# A Helical Minibinder on a Halobacterial SRPBCC Protein

The surface this binder covered was a largely helical patch of nonpolar side chains, bordered by charged residues and loops. It belonged to a ligand-binding SRPBCC domain-containing protein from Halobacteria, and the sequence may represent just one domain.

The target: MTDDDGSRESHTLRGAIDVTKLDAFRDAFVAIEPAASGAIDDRLDPRELRLTIPYGVAEAEKTIFTVRWTNVDDYNVHYSDTSERNLRWDIHPHDFPASPDERHFHPPPDASSTGTDVETSCLGDSPVDLVARAVHLLWRQALDEREMADINAGTNQS

The starting binder, 68 residues long: RTIEEIEKEIAMARLILRLLEKALERQKKRPNTARNRFVRELLEKTYREVQEMLDEAQRELEEAKRRQ

Predicted complex (target, then binder):
């Protein structure tokens, strides 16, 4: 079990999905990326927001962000594209020794949960609209660079 | 709000402003098409909004520290 240093299943979000937070994420993202369309699957029993964009990094023809956000402000944002790149930023309880706060980044291409691959997320425990704007800007940087190398590269933040 | 909560918002706002500055720098190098002007205007609007949020959070932080 290459990703089992005791932490893979600890990515389960605490609390219930908060549809108001999903709406806020969608609205903030679409405001600065009008080509994105967002759908929440079942507003009475919501599981996720799905943002779909009809283009992507380098050769990708479609990008999907899958967002889960709870009433206790645990979240994950999963990125996938048609070139089979996957990554994820999340806040949740962890047993990982790599990050003392609850912010984890699972790097591309497979959103690795192997303990030595997991990084501290550059996204924080912050208002949902700020997280959505940061996600968009990190992705737009990757669009311009045509690669994912800097997608968790807010490390210059002070 | 607690000092810690305010500081986390400030850190996120600073990250976003840094990303916006880089995006605007890249945008300056692009042709002056209608599409590129629209993108630049969105980035500039977002920059102003986040800068205002940062300024307010910094004032709130200073006030919270005085109440300690």
């Amino acid at each position: 079990m290459t990703d089992d240093d005791g932490s893979r299943e600890s990515h389960t979000l605490r609390g219930a999905i908060d549809v108001t937070k999903l709406d806020a994420f969608r609205d903030a993202f679409v405001a600065i990326e009008p080509a994105a369309s967002g759908a929440i699957d079942d507003r009475l029993d919501p599981r996720e927001l799905r943002l779909t964009i009809p283009y992507g990094v380098a050769e990708a023809e479609k990008t999907i962000f899958t967002v889960r956000w709870t009433n206790v402000d645990d979240y994950n944002v999963h990125y996938s594209d048609t070139s089979e790149r996957n990554l994820r930023w999340d806040i949740h309880p962890h047993d990982f020794p790599a990050s003392p706060d609850e912010r984890h980044f699972h790097p591309p291409p497979d959103a690795s949960s192997t303990g030595t691959d997991v990084e501290t997320s550059c996204l924080g425990d912050s208002p949902v609209d700020l997280v959505a704007r940061a996600v968009h800007l990190l992705w737009r940087q990757a669009l311009d660079e045509r690669e994912m190398a800097d997608i968790n590269a807010g490390t210059n933040q002070s | 709000r607690t000092i810690e909560e305010i500081e986390k918002e400030i850190a996120m706002a600073r990250l976003i402003l840094r990303l916006l500055e880089k995006a605007l720098e890249r945008q300056k190098k692009r042709p002056n098409t209608a599409r590129n002007r629209f993108v630049r205007e969105l980035l500039e609007k977002t920059y102003r909004e986040v800068q205002e949020m940062l300024d307010e959070a910094q004032r709130e932080l200073e006030e919270a520290k005085r109440r300690q």

Two binder helices lay against the target's helical stretch from Asp129 to Asp144 and its surroundings. Each mutant was made from the best binder so far, the working design, and compared with it. All structures and shifts in binding came from a model's predictions, and none was measured.

## 1. Position 14

We began with leucine in place of Arg14, a residue on the binder's first helix with no lasting target contact. Predicted binding was essentially unchanged. Leucine made no contact either, so the position seemed to lie outside the interface. We kept arginine.

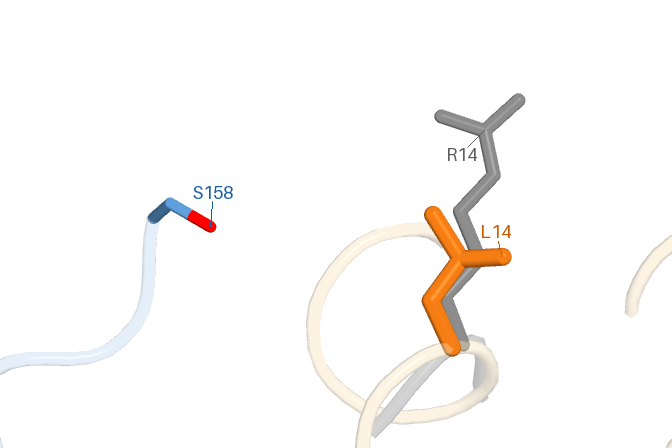
Leucine in place of binder Arg14 near target Ser158, with the old side chain gray, the new one orange and target residues blue. Dashes in these pictures mark polar contacts in a single prediction; the description keeps to bonds found in a majority of the models.

## 2. Position 22

Next came histidine in place of Lys22, which grazed the target's Gln141 from the first helix. The result was a predicted loss. Histidine, shorter and usually uncharged, no longer reached the target. Lysine's length or charge may have helped, though so faint a contact explained little. Lysine stayed.

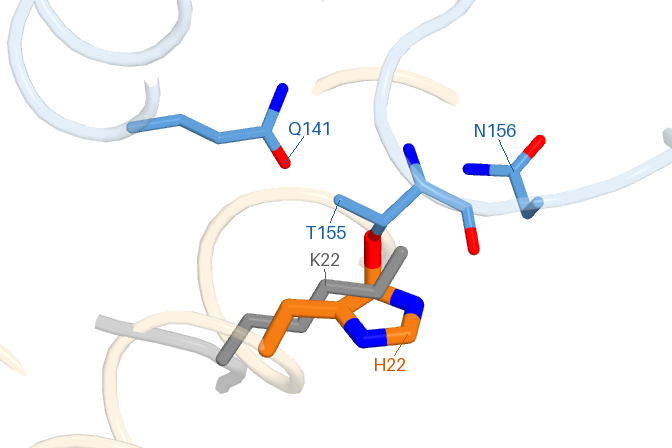
Histidine in place of binder Lys22, with target Gln141, Thr155 and Asn156.

## 3. Position 9

This mutant had alanine in place of Glu9, a first-helix residue that brushed the target's Pro127 and Leu130. The change was predicted to destabilize the complex. Alanine only skimmed target Ser126, which suggested that the longer glutamate had helped cover the rim of the nonpolar patch. We retained Glu9.

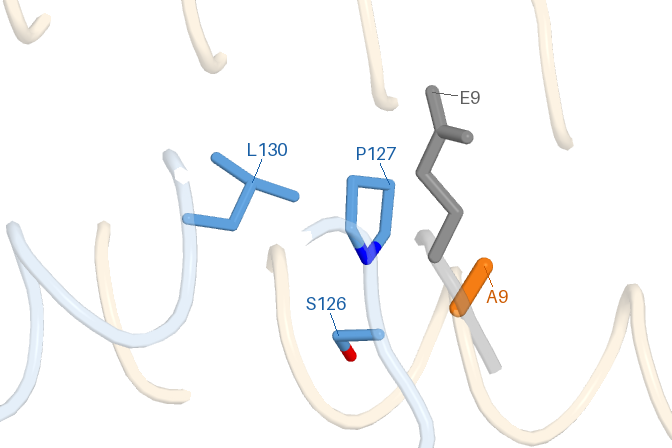
Alanine in place of binder Glu9, with target Ser126, Pro127 and Leu130.

## 4. Positions 14 and 19

Here leucine in place of Arg14 was paired with phenylalanine in place of Leu19. The arginine had no regular partner, while Leu19, also on the first helix, rested on the target's Leu137 and Leu138.

Predicted binding was far weaker, and the model could not place the binder reliably. Since Leu14 alone had made little difference, suspicion fell on the phenylalanine, whose ring may have been too bulky. Neither change was kept.

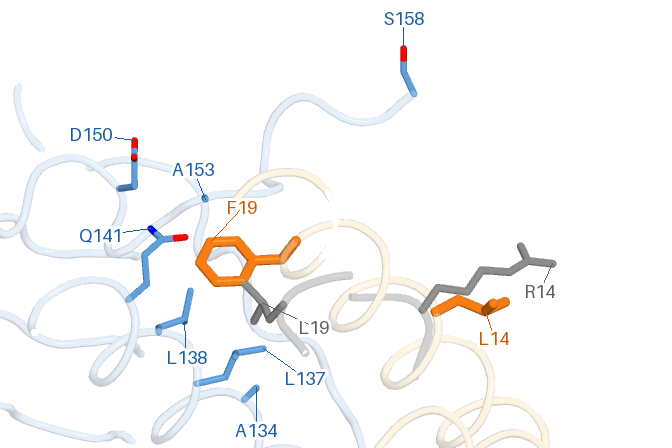
Phenylalanine in place of binder Leu19 and leucine in place of Arg14, with target residues including Ala134, Leu137, Leu138 and Gln141.

## 5. Positions 8 and 15

This mutant combined proline in place of Lys8 with alanine in place of Leu15, both on the first helix. Lys8 had formed a salt bridge with the target's Asp125, and Leu15 had lightly touched its Cys122 and Gly154.

Together they were predicted to stabilize the complex, and both entered the working design. Pro8 skimmed the target's Pro97, Asp125 and Ser126, while Ala15 settled against its Thr155. On the binder's second helix, Thr46 gained contact with target Ile32. A smaller side chain, or a proline bending the helix, might have reseated the binder, but neither change could be credited alone.

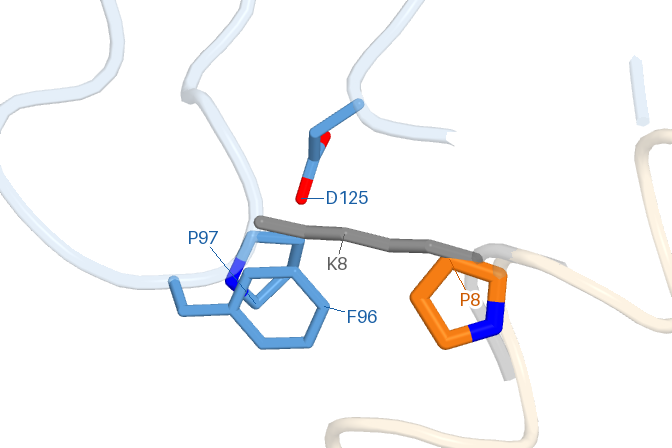
Proline in place of binder Lys8, with target Phe96, Pro97 and Asp125.

## 6. Position 23

We then had tyrosine in place of Ala23, which sat late in the first helix without a consistent target contact. A large predicted loss followed.

Tyrosine reached the target's Arg140 and Asp144, but binder Arg26 stopped packing against Asp144. The binder's Leu42 and Thr46 also came away from target Pro34 and Ile32. The ring probably acted as a wedge, making contacts of its own while displacing others. Alanine remained.

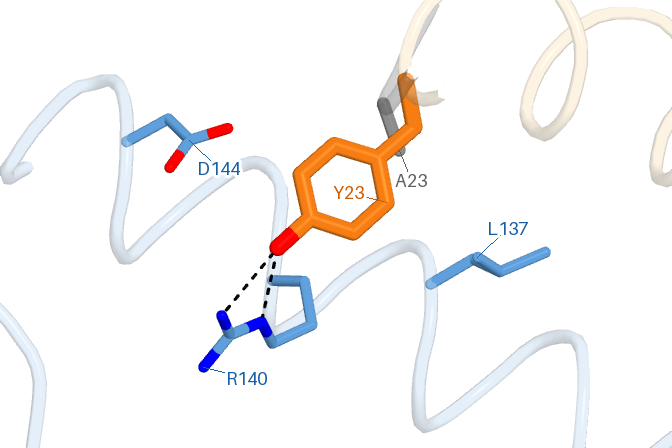
Tyrosine in place of binder Ala23, with target Leu137, Arg140 and Asp144.

## 7. Position 4

Near the binder's amino terminus came alanine in place of Glu4, which had glancing contact with the target's Phe96. The prediction hardly moved. Alanine gave up that contact, which had apparently contributed little, and the working design stood.

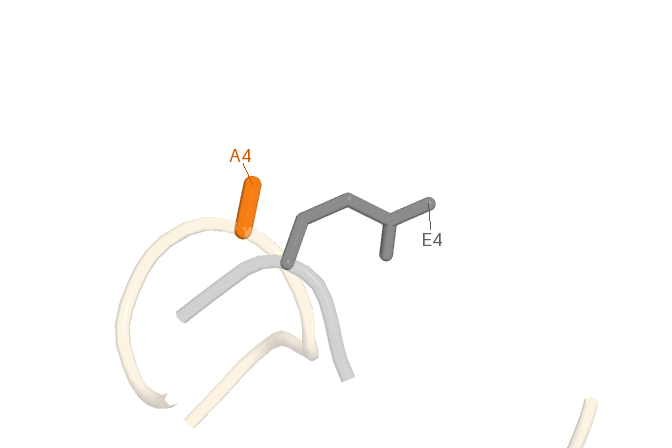
Alanine in place of binder Glu4, with no target residue near enough to draw.

## 8. Position 19

Phenylalanine in place of Leu19 now appeared alone, at the residue nestled against the target's Leu137 and Leu138. It was predicted to destabilize the complex severely, and no dependable binding arrangement emerged. Phenylalanine therefore needed no accompanying change to do harm. It is as hydrophobic as leucine, so its larger, rigid shape was the likely problem. We kept leucine.

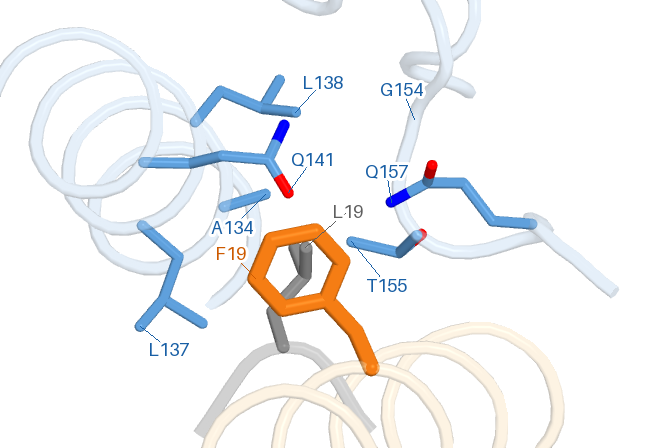
Phenylalanine in place of binder Leu19, with target residues including Ala134, Leu137, Leu138 and Gln141.

## 9. Position 19

Another mutant put serine in place of Leu19, at that same contact with target Leu137 and Leu138. Predicted binding was much weaker, and the binder's placement was again uncertain. Small, polar serine probably left the target's leucines poorly covered. Read alongside phenylalanine, this suggested a need for a nonpolar side chain of about leucine's size, and Leu19 stayed.

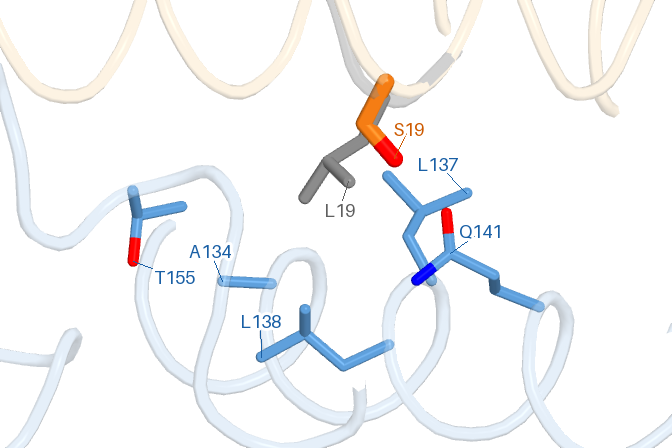
Serine in place of binder Leu19, overlaid on the earlier design's pose, with target Ala134, Leu137, Leu138, Gln141 and Thr155.

## 10. Positions 16 and 18

This first-helix pair was phenylalanine in place of Ile16 and leucine in place of Arg18. Ile16 had lain against the target's Leu130 and Ala134, while Arg18 had no stable partner there.

The predicted loss was large, leaving no trustworthy model of the complex. Crowding by phenylalanine against the target helix was plausible, although the two changes were never separated. We dropped both.

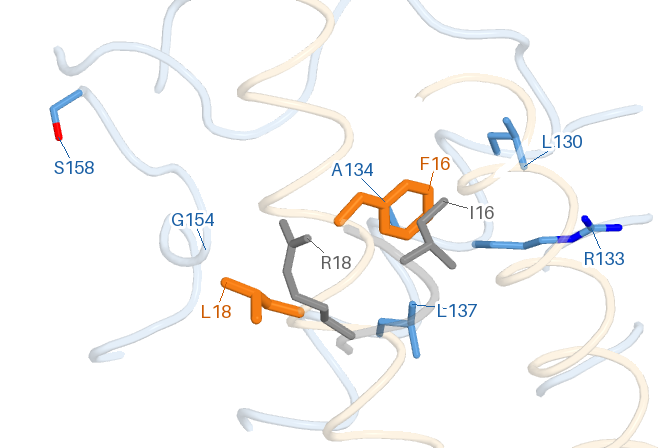
Phenylalanine in place of binder Ile16 and leucine in place of Arg18, with target residues including Leu130, Arg133, Ala134 and Leu137.

## 11. Position 49

On the second helix came phenylalanine in place of Glu49, the salt-bridge partner of the target's Arg133. Predicted binding weakened sharply.

The ring lay against Arg133, and binder Met12 picked up target Val131, but the salt bridge was gone. Aromatic rings can pair well with arginine, yet here that seemed a poor substitute for an opposite charge. Glutamate was retained.

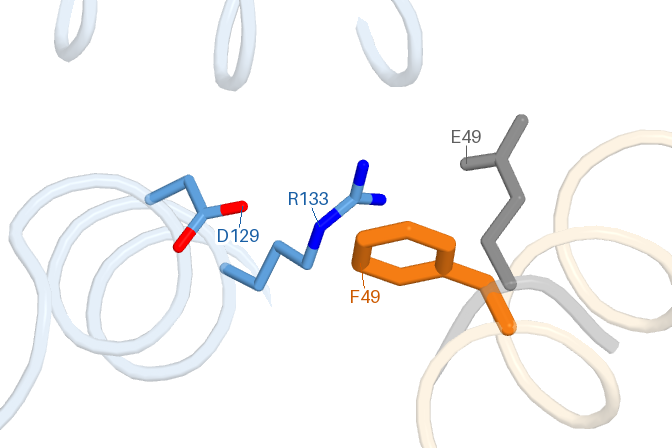
Phenylalanine in place of binder Glu49, with target Asp129 and Arg133.

## 12. Positions 23 and 49

This mutant carried threonine in place of Ala23 and tryptophan in place of Glu49. The alanine had no persistent target contact, and the glutamate paired with target Arg133.

The combination was predicted to destabilize the complex greatly, and the binder's position could not be established. Removing the negative charge may have hurt again, but Ala23 had also been sensitive to enlargement, so either change could have contributed. Neither went forward.

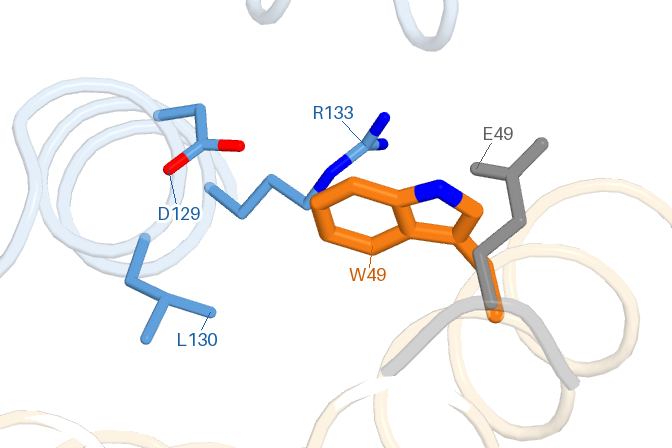
Tryptophan in place of binder Glu49, with target Asp129, Leu130 and Arg133.

## 13. Position 11

Back on the first helix, we had glutamine in place of Ala11, which made no regular contact with the target. There was no appreciable predicted gain or loss. Glutamine found no partner either, probably because the flexible, polar chain could stay in solvent. We kept alanine.

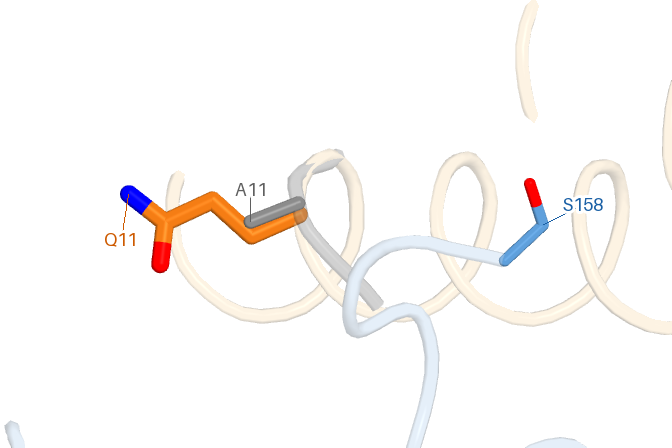
Glutamine in place of binder Ala11, with target Ser158.

## 14. Position 53

The next change was arginine in place of Met53, a second-helix residue that leaned on the target's Leu130. Predicted binding was stronger, and Arg53 joined the working design.

Arginine kept the Leu130 contact and added a salt bridge to target Asp129, while binder Glu9 also came to rest on Leu130. Arginine likely suited this boundary because its stem could cover a nonpolar residue while its tip reached an acid. That apparently outweighed any repulsion from the target's nearby Arg133.

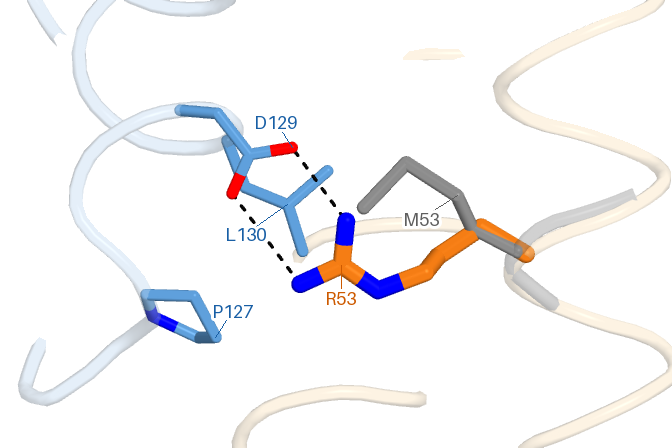
Arginine in place of binder Met53, with target Pro127, Asp129 and Leu130.

## 15. Position 11

We returned to position 11 with phenylalanine in place of Ala11, which had no steady hold on the target. This brought a predicted loss, even though the ring packed against target Phe96 and binder Met12 gained target Val131.

Those contacts did not explain the result. Since glutamine had been tolerated, the rigid ring may have been harder to accommodate than a flexible chain. Alanine stayed.

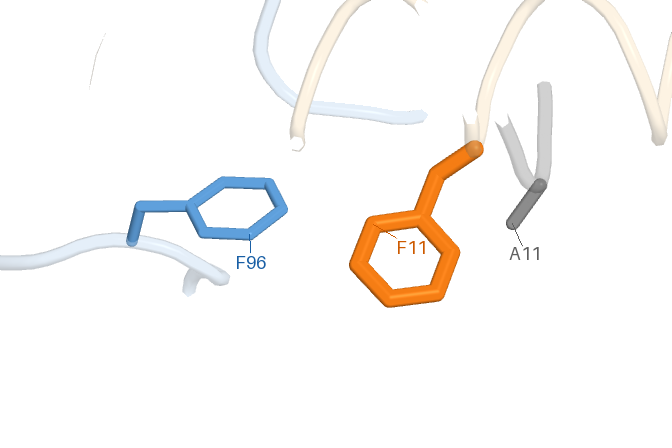
Phenylalanine in place of binder Ala11, with target Phe96.

## 16. Position 16

This mutant had valine in place of Ile16, shortening the side chain that met the target's Leu130 and Ala134. It gave a predicted gain and became the working design.

Valine held both contacts and added target Arg133. Binder Met12 exchanged target Leu123 for Gly124, Pro127 and Val131, while binder Glu5 and Glu9 stopped packing on target Phe96 and Leu130, respectively. The smaller residue may have let the helices settle closer, a reading consistent with the earlier predicted loss for the pair containing Phe16.

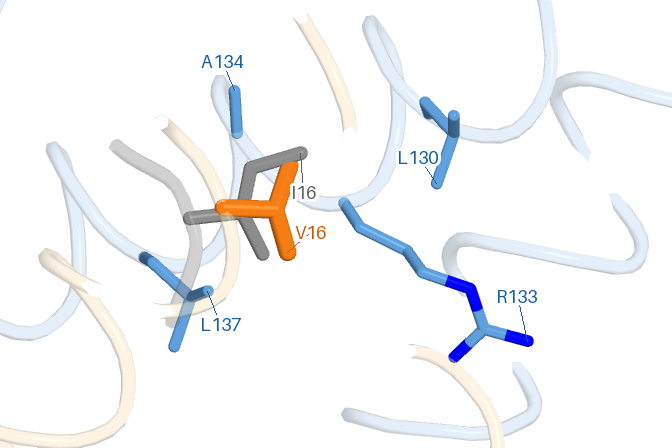
Valine in place of binder Ile16, with target Leu130, Arg133, Ala134 and Leu137.

## 17. Position 45

On the second helix we had arginine in place of Lys45, which lacked a lasting target contact. Predicted binding stayed about level. Arginine preserved the charge and likewise engaged nothing on the target, so lysine remained.

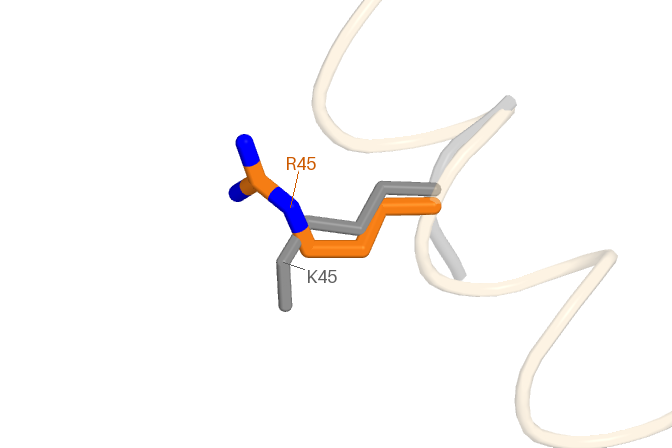
Arginine in place of binder Lys45, with no target residue close enough to show.

## What the target favored

The best design overall carried Pro8, Ala15, Val16 and Arg53. Its predicted binding was far stronger than the starting binder's, and its interface was modelled with confidence.

Its sequence: RTIEEIEPEIAMARAVLRLLEKALERQKKRPNTARNRFVRELLEKTYREVQERLDEAQRELEEAKRRQ

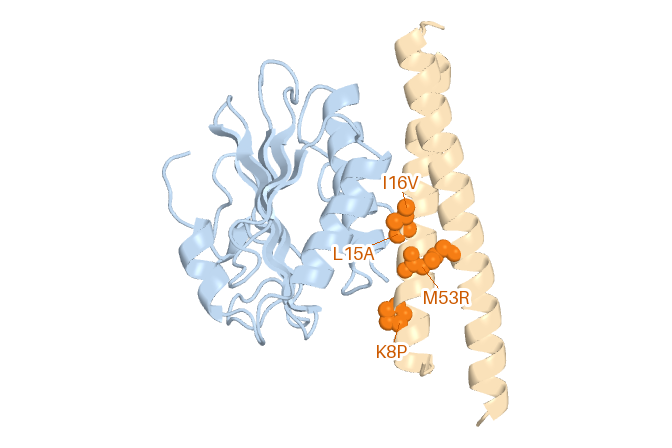
The final complex, with the target pale blue, the binder pale orange and side chains that differ from the start as orange spheres.

The predictions favored a closely fitted, nonpolar center. The binder's Met12, Val16, Leu19 and Leu20 covered the target's ridge from Leu130 to Leu138, with compact valine preferred at 16 and leucine at 19. On the second helix, binder Phe38 and Leu42 met target Pro34, Leu43 and Thr46 met Ile32, and Val50 met Leu130, although these binder positions were never varied.

Around that center, the predictions favored complementary charges: binder Glu49 facing target Arg133, and binder Arg53 facing target Asp129. The binder's Arg26 and Arg30, both untested, paired with target Asp144. At the binder's rim, Glu9 and Lys22 fared better than their shorter replacements, and Pro8 and Ala15 were supported only as a pair.

The choices to avoid, on these predictions, were serine at binder position 19, loss of the acid at 49, and bulky rings at 11, 19, 23 and possibly 16. Every mutant that introduced phenylalanine, tyrosine or tryptophan had weaker predicted binding, even when the ring made new contacts. This surface appeared to favor modest nonpolar side chains in the middle and well-placed charges at the edges.